# Antibody substitutions at a helical site on a DUF6950 protein

The target is a DUF6950 domain-containing protein from Alphaproteobacteria. The site is an alanine-rich helical surface bordered by charged residues and a loop tryptophan, and the binder is an antibody Fv.

Target sequence: MTRLPDWPERLAALITAAERRPFDAARWNCGRFAMATVVACTGERPSWQHCPTLAEMADTAGYPRVPVPFAGAGDVVLAANPDRLGVVLDAGRAAFVGASGLVRLPITACAIAWRVG

Starting design: VH: QVQLVQSGAEVKKPGASVKVSCKAFGYTIDYGFSHWVRQAPGQGLEWVGWIYLGPPFTNYAQKFQGRVTMTRDTSISTAYMELSRLRSDDTAVYYCARFIHPRGAIHIWGQGTMVTVSS VL: DIQMTQSPSSVSASVGDRVTIACRASESGTRDLNWYQQRPGKAPQLLIYATKYLQSGVPSRFSGSGSGTDFTLTINSLQPEDFATYYCQQMKTAEFTFGGGTKLEIK

Numbering is sequential along each chain and follows no antibody scheme. All structures and outcomes come from computation, not experiment. Each step modifies the current lead, initially the starting design, and is compared with it.

## Heavy D30->Y/Y31->H

In CDR-H1, heavy D30 forms a salt bridge with target R10, while heavy Y31 hydrogen-bonds to target E9 and rests against E9 and R10. When it comes to D30->Y/Y31->H, predicted binding gets worse. The variant has no reliable placement. Losing the charge pair, shrinking the ring or both could be responsible.

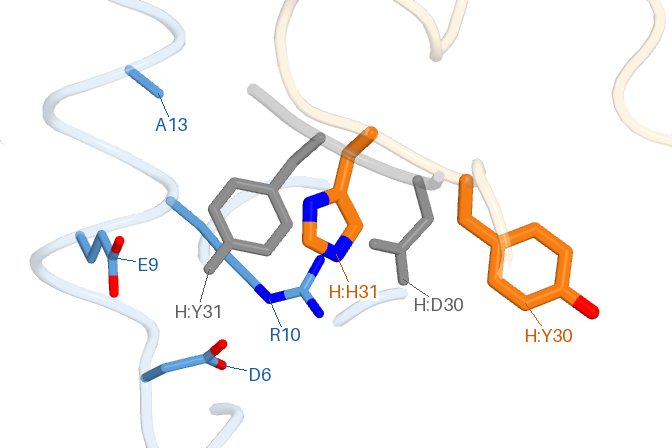
Heavy D30->Y/Y31->H overlaid on the earlier pose near target E9 and R10, with old side chains gray, new ones orange and target residues blue. In every panel, a dashed line is a polar contact in that particular model; the text follows the consensus of the predictions, so the two can differ.

## Heavy T58->P

Heavy T58, in CDR-H2, makes a backbone hydrogen bond to target R21. With T58->P in place, modelled binding falls. The new contacts are uncertain, but proline restricts the backbone and may disturb the geometry of that bond.

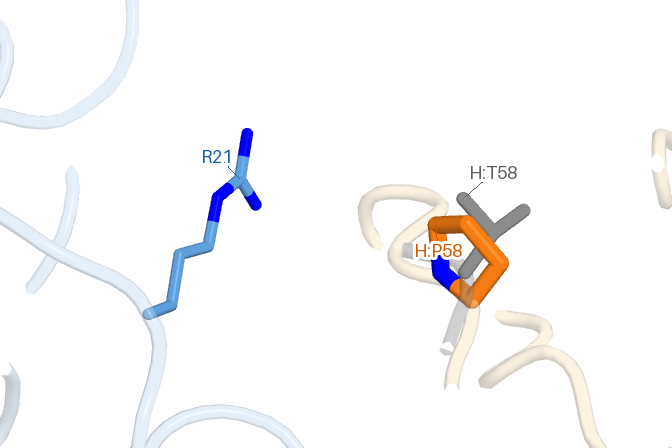
Heavy T58->P beside target R21.

## Heavy T58->W

Tryptophan replaces the same threonine, whose backbone engages target R21. The prediction is a worse binder, with no well-defined binding mode. Since two very different replacements both lose ground, this stretch may need a compact residue that leaves the backbone undisturbed.

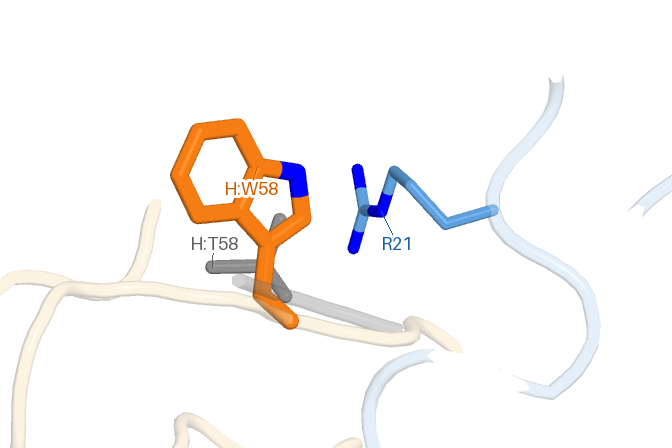
Heavy T58->W overlaid on the earlier pose beside target R21.

## Heavy F57->D

Heavy F57, in CDR-H2, nestles among target A17, A18, R21 and W28. For F57->D, computed binding gets worse. No dependable arrangement emerges, although a short, charged side chain is plausibly a poor partner for alanine methyl groups and an indole ring.

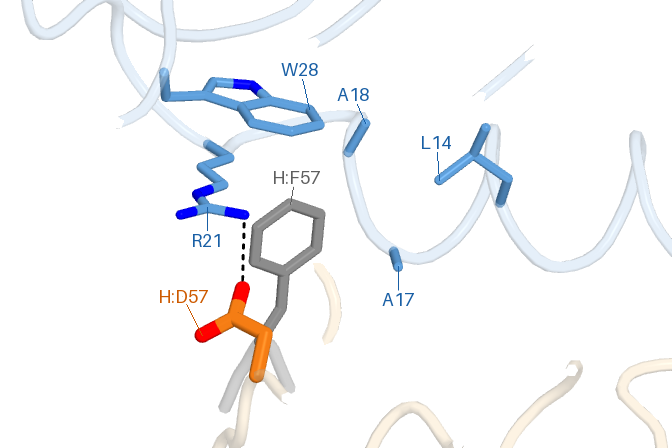
Heavy F57->D among target A17, A18, R21 and W28.

## Heavy Y31->L

This step changes heavy Y31 alone, removing the ring that meets target E9 and R10 along with its hydroxyl. With leucine in place, predicted binding falls. Its contacts cannot be assigned, but the result suggests that hydrophobicity alone does not replace a broad ring capable of hydrogen bonding.

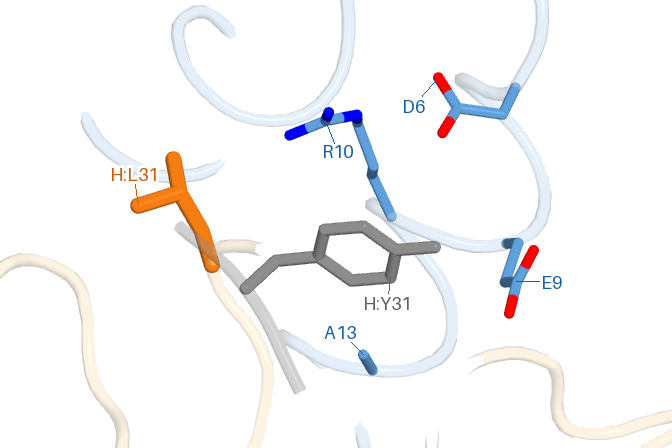
Heavy Y31->L overlaid on the earlier pose near target E9 and R10.

## Heavy F33->W/F57->Y

Heavy F33, in CDR-H1, covers target A13, T16 and A17, and heavy F57 covers the neighbouring patch out to target W28. Enlarging both rings is expected to give a worse binder. The complex is poorly defined. Either ring may crowd the helix, and their effects cannot be separated.

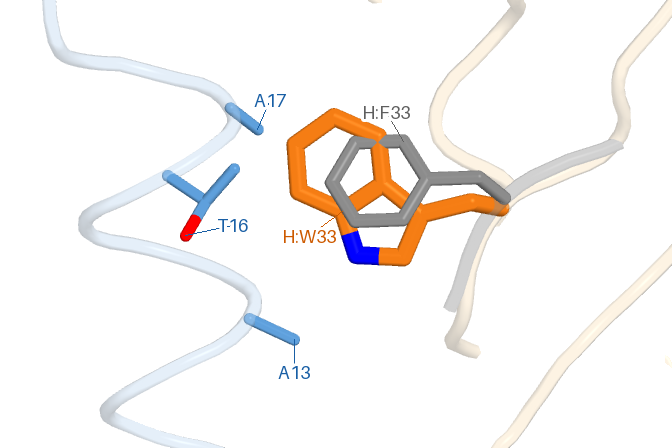
Heavy F33->W overlaid on the earlier pose against target A13, T16 and A17.

## Heavy Y31->D/F57->E

Acids replace heavy Y31, beside target E9 and R10, and heavy F57, beside target A17, A18, R21 and W28. For this pair, modelled binding gets worse, and the antibody's position is unresolved. Each acid has a target arginine nearby, but any attraction apparently fails to repay the lost aromatic packing.

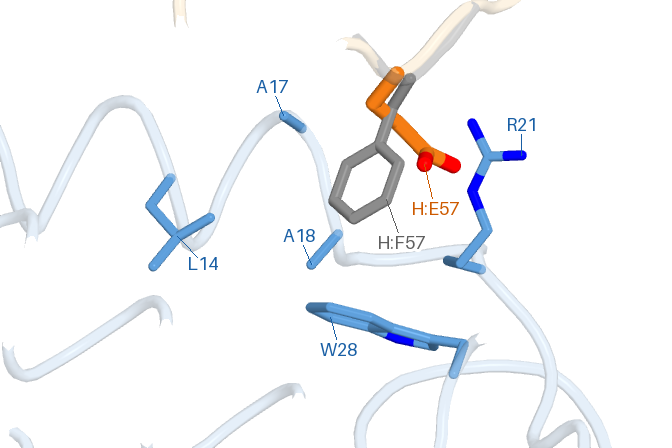
Heavy F57->E overlaid on the earlier pose near target A18, R21 and W28.

## Heavy Y31->T/F57->R

The same two rings, lying against target R10 and R21 respectively, become threonine and arginine. With both in place, computed binding falls. No trustworthy structure results. Lost ring contacts are again a likely cost, and heavy R57 might also repel target R21.

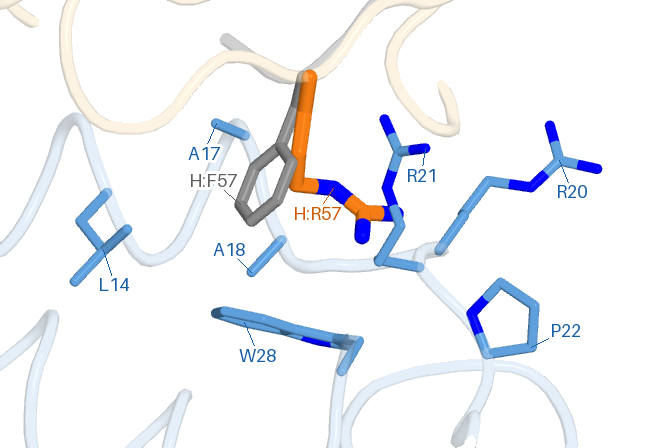
Heavy F57->R overlaid on the earlier pose near target R20, R21 and W28.

## Heavy Y31->W

The current lead is still the starting design, where heavy Y31 contacts target E9 and R10 and hydrogen-bonds to E9. Y31->W gives a better predicted binder and is carried forward. Tryptophan gives up that hydrogen bond but stays against both residues and reaches target A13. Broad aromatic coverage therefore seems to matter more here than the bond to E9, consistent with the poorer showing of smaller residues.

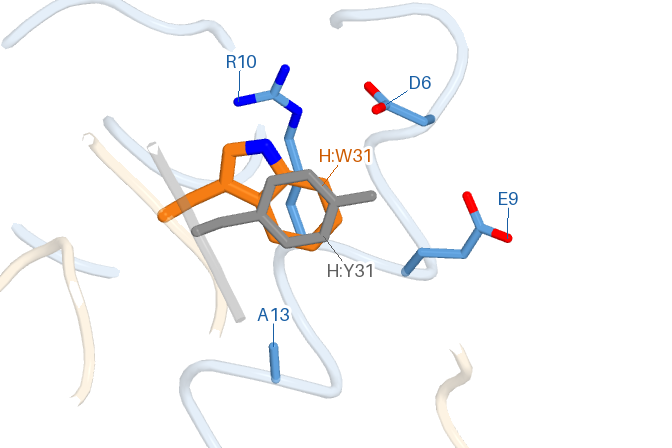
Heavy Y31->W beside target E9, R10 and A13.

## Light T93->Y

In the current lead, light T93 of CDR-L3 only grazes target R20. As for T93->Y, predicted binding stays about where it was, and threonine is retained. The tyrosine does lie against R20, but contact with a flexible side chain at the edge of the site may be worth little.

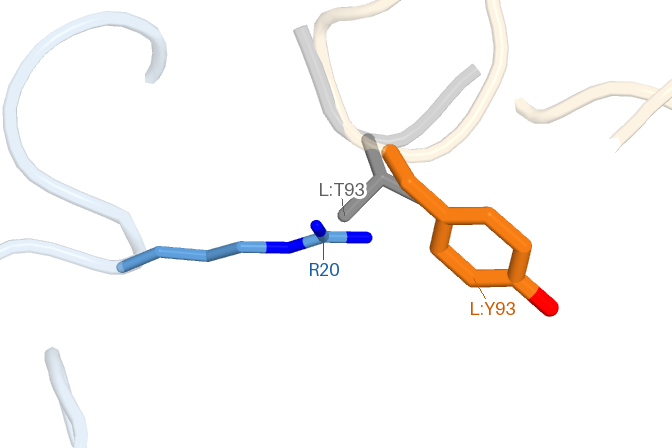
Light T93->Y beside target R20.

## Heavy Y52->M / light E95->L

Heavy Y52, in CDR-H2, sits on target A13, L14 and A17, and light E95, in CDR-L3, forms a salt bridge with target R20. With both substitutions in place, modelled binding falls sharply. The new interface is uncertain, and the cost could come from losing the flat ring, the charge pair or both.

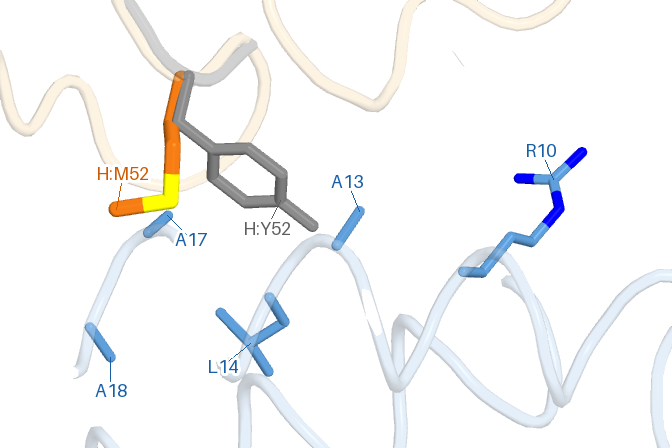
Heavy Y52->M overlaid on the earlier pose against target A13, L14 and A17.

## Heavy F57->W

This step enlarges the ring that fits among target A17, A18, R21 and W28. The computed result is a far worse binder, without a settled orientation. Aromatic character alone appears insufficient, and the patch may suit the size and shape of a phenyl ring.

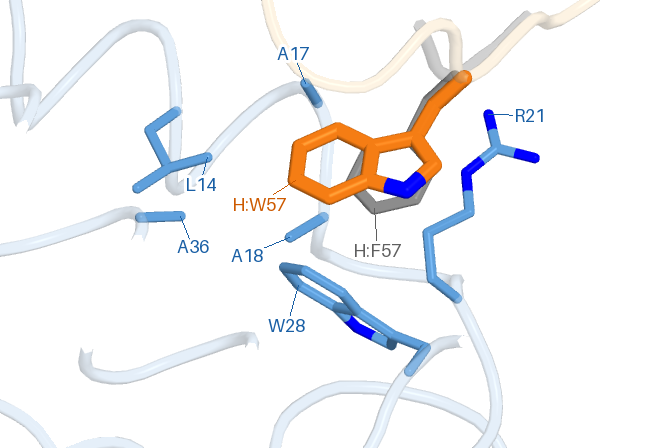
Heavy F57->W overlaid on the earlier pose among target L14, A18, R21 and W28.

## Heavy Y52->V / light T93->E

Heavy Y52 covers target A13, L14 and A17, whereas light T93 just brushes target R20. When they become valine and glutamate, predicted binding gets much worse. No contacts can be read reliably. Valine may be too short to span the patch, though the glutamate could also contribute.

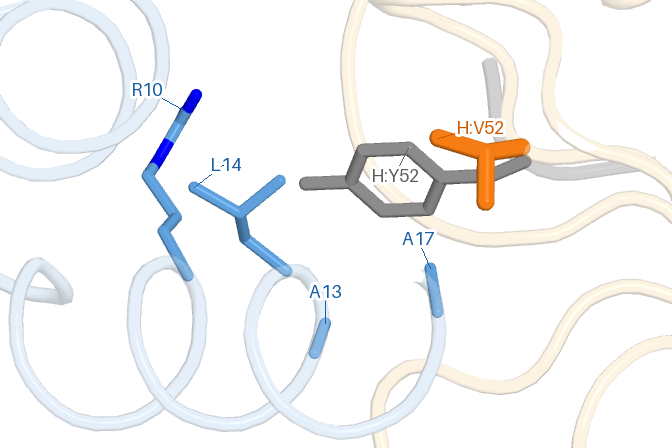
Heavy Y52->V overlaid on the earlier pose near target A13, L14 and A17.

## Heavy W31->D/F57->V

Heavy W31 lies along target E9, R10 and A13, and heavy F57 meets target A17, A18, R21 and W28. With aspartate and valine in place, expected binding falls steeply. The variant has no clear docking position, plausibly because large rings are lost at both ends of the helical site.

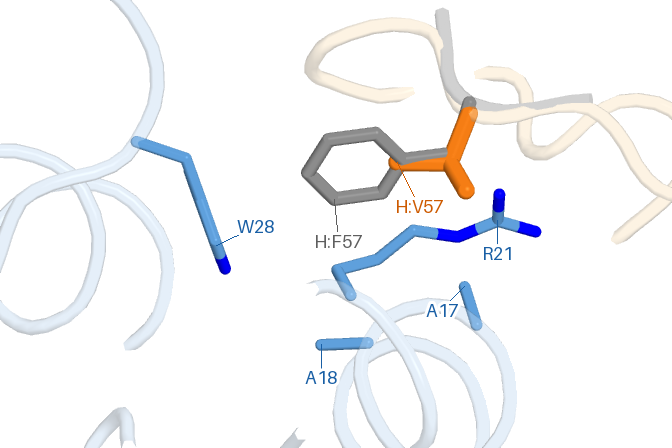
Heavy F57->V overlaid on the earlier pose near target A17, A18, R21 and W28.

## Heavy Y52->F / light M91->T

Heavy Y52 rests on target A13, L14 and A17, while light M91, in CDR-L3, makes marginal contact with target T16. Together the substitutions give a far better predicted binder, and both are carried forward.

Heavy F52 keeps the same partners, and light T91 has no persistent target contact. Elsewhere, heavy W31 leaves target A13, gains contact with target L14 and V39, and hydrogen-bonds to the backbone of target R10. Removing the hydroxyl may suit the nonpolar patch while preserving the ring that methionine and valine lack. The smaller light-chain residue might also let the loops settle differently. Neither substitution is tested alone, so the gain belongs to the pair.

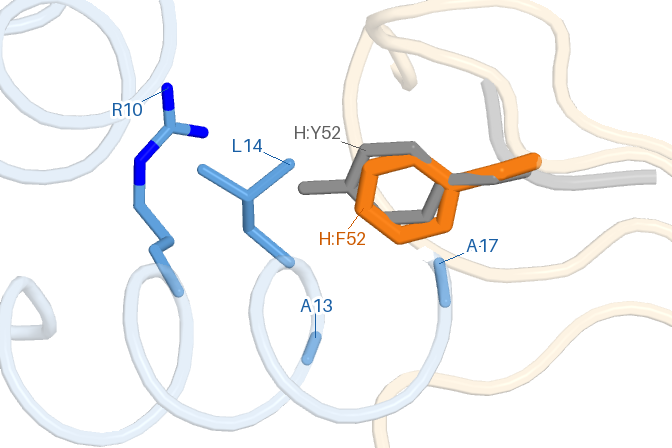
Heavy Y52->F against target A13, L14 and A17.

## Heavy W50->F

Heavy W50, in CDR-H2, touches target A17. For W50->F, computed binding gets much worse, and tryptophan is kept. Phenylalanine makes no lasting contact with the target. The penalty is large for so small a contact, suggesting that the indole may also support neighbouring binder residues.

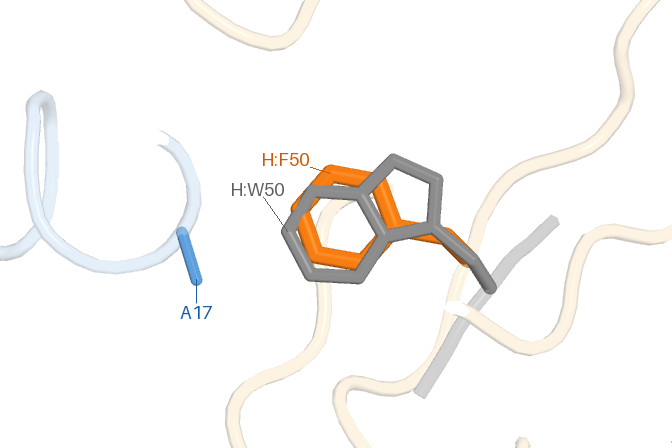
Heavy W50->F near target A17.

## Heavy Y31->W/Y52->F / light M91->T

The best design of the series carries these three substitutions and is predicted to bind far better than the start, with a well-defined modelled interface.

Final design: VH: QVQLVQSGAEVKKPGASVKVSCKAFGYTIDWGFSHWVRQAPGQGLEWVGWIFLGPPFTNYAQKFQGRVTMTRDTSISTAYMELSRLRSDDTAVYYCARFIHPRGAIHIWGQGTMVTVSS VL: DIQMTQSPSSVSASVGDRVTIACRASESGTRDLNWYQQRPGKAPQLLIYATKYLQSGVPSRFSGSGSGTDFTLTINSLQPEDFATYYCQQTKTAEFTFGGGTKLEIK

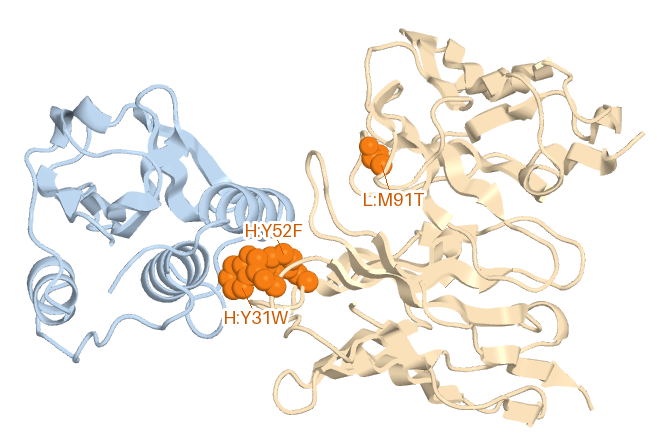
The whole final complex, with the target pale blue, the binder pale orange and side chains that differ from the start as orange spheres.

## What this target wants from a binder

The predictions favor heavy-chain aromatic residues gathered over the target's small, nonpolar helical side chains. Heavy F33, W50, F52 and F57 converge on target A17, with F57 extending to target A18, R21 and W28, and heavy P55 meeting target L14 and W28. At heavy position 31 they favor tryptophan, which covers target R10, L14, V39 and A40 and hydrogen-bonds to the R10 backbone. Beside it, acidic heavy D30 pairs with the same arginine.

Phenylalanine at heavy 52 is favored together with threonine at light 91. The light chain shows no steady contact in the final model, and adding a ring at light 93 brings no clear predicted gain.

Ring size appears specific to each position: larger is favored at heavy 31, whereas enlarging heavy F57 or shrinking heavy W50 carries a large predicted cost. The predictions also argue against exchanging the rings at heavy 31, 52 and 57 for charged or aliphatic side chains, and against proline or tryptophan in place of heavy T58.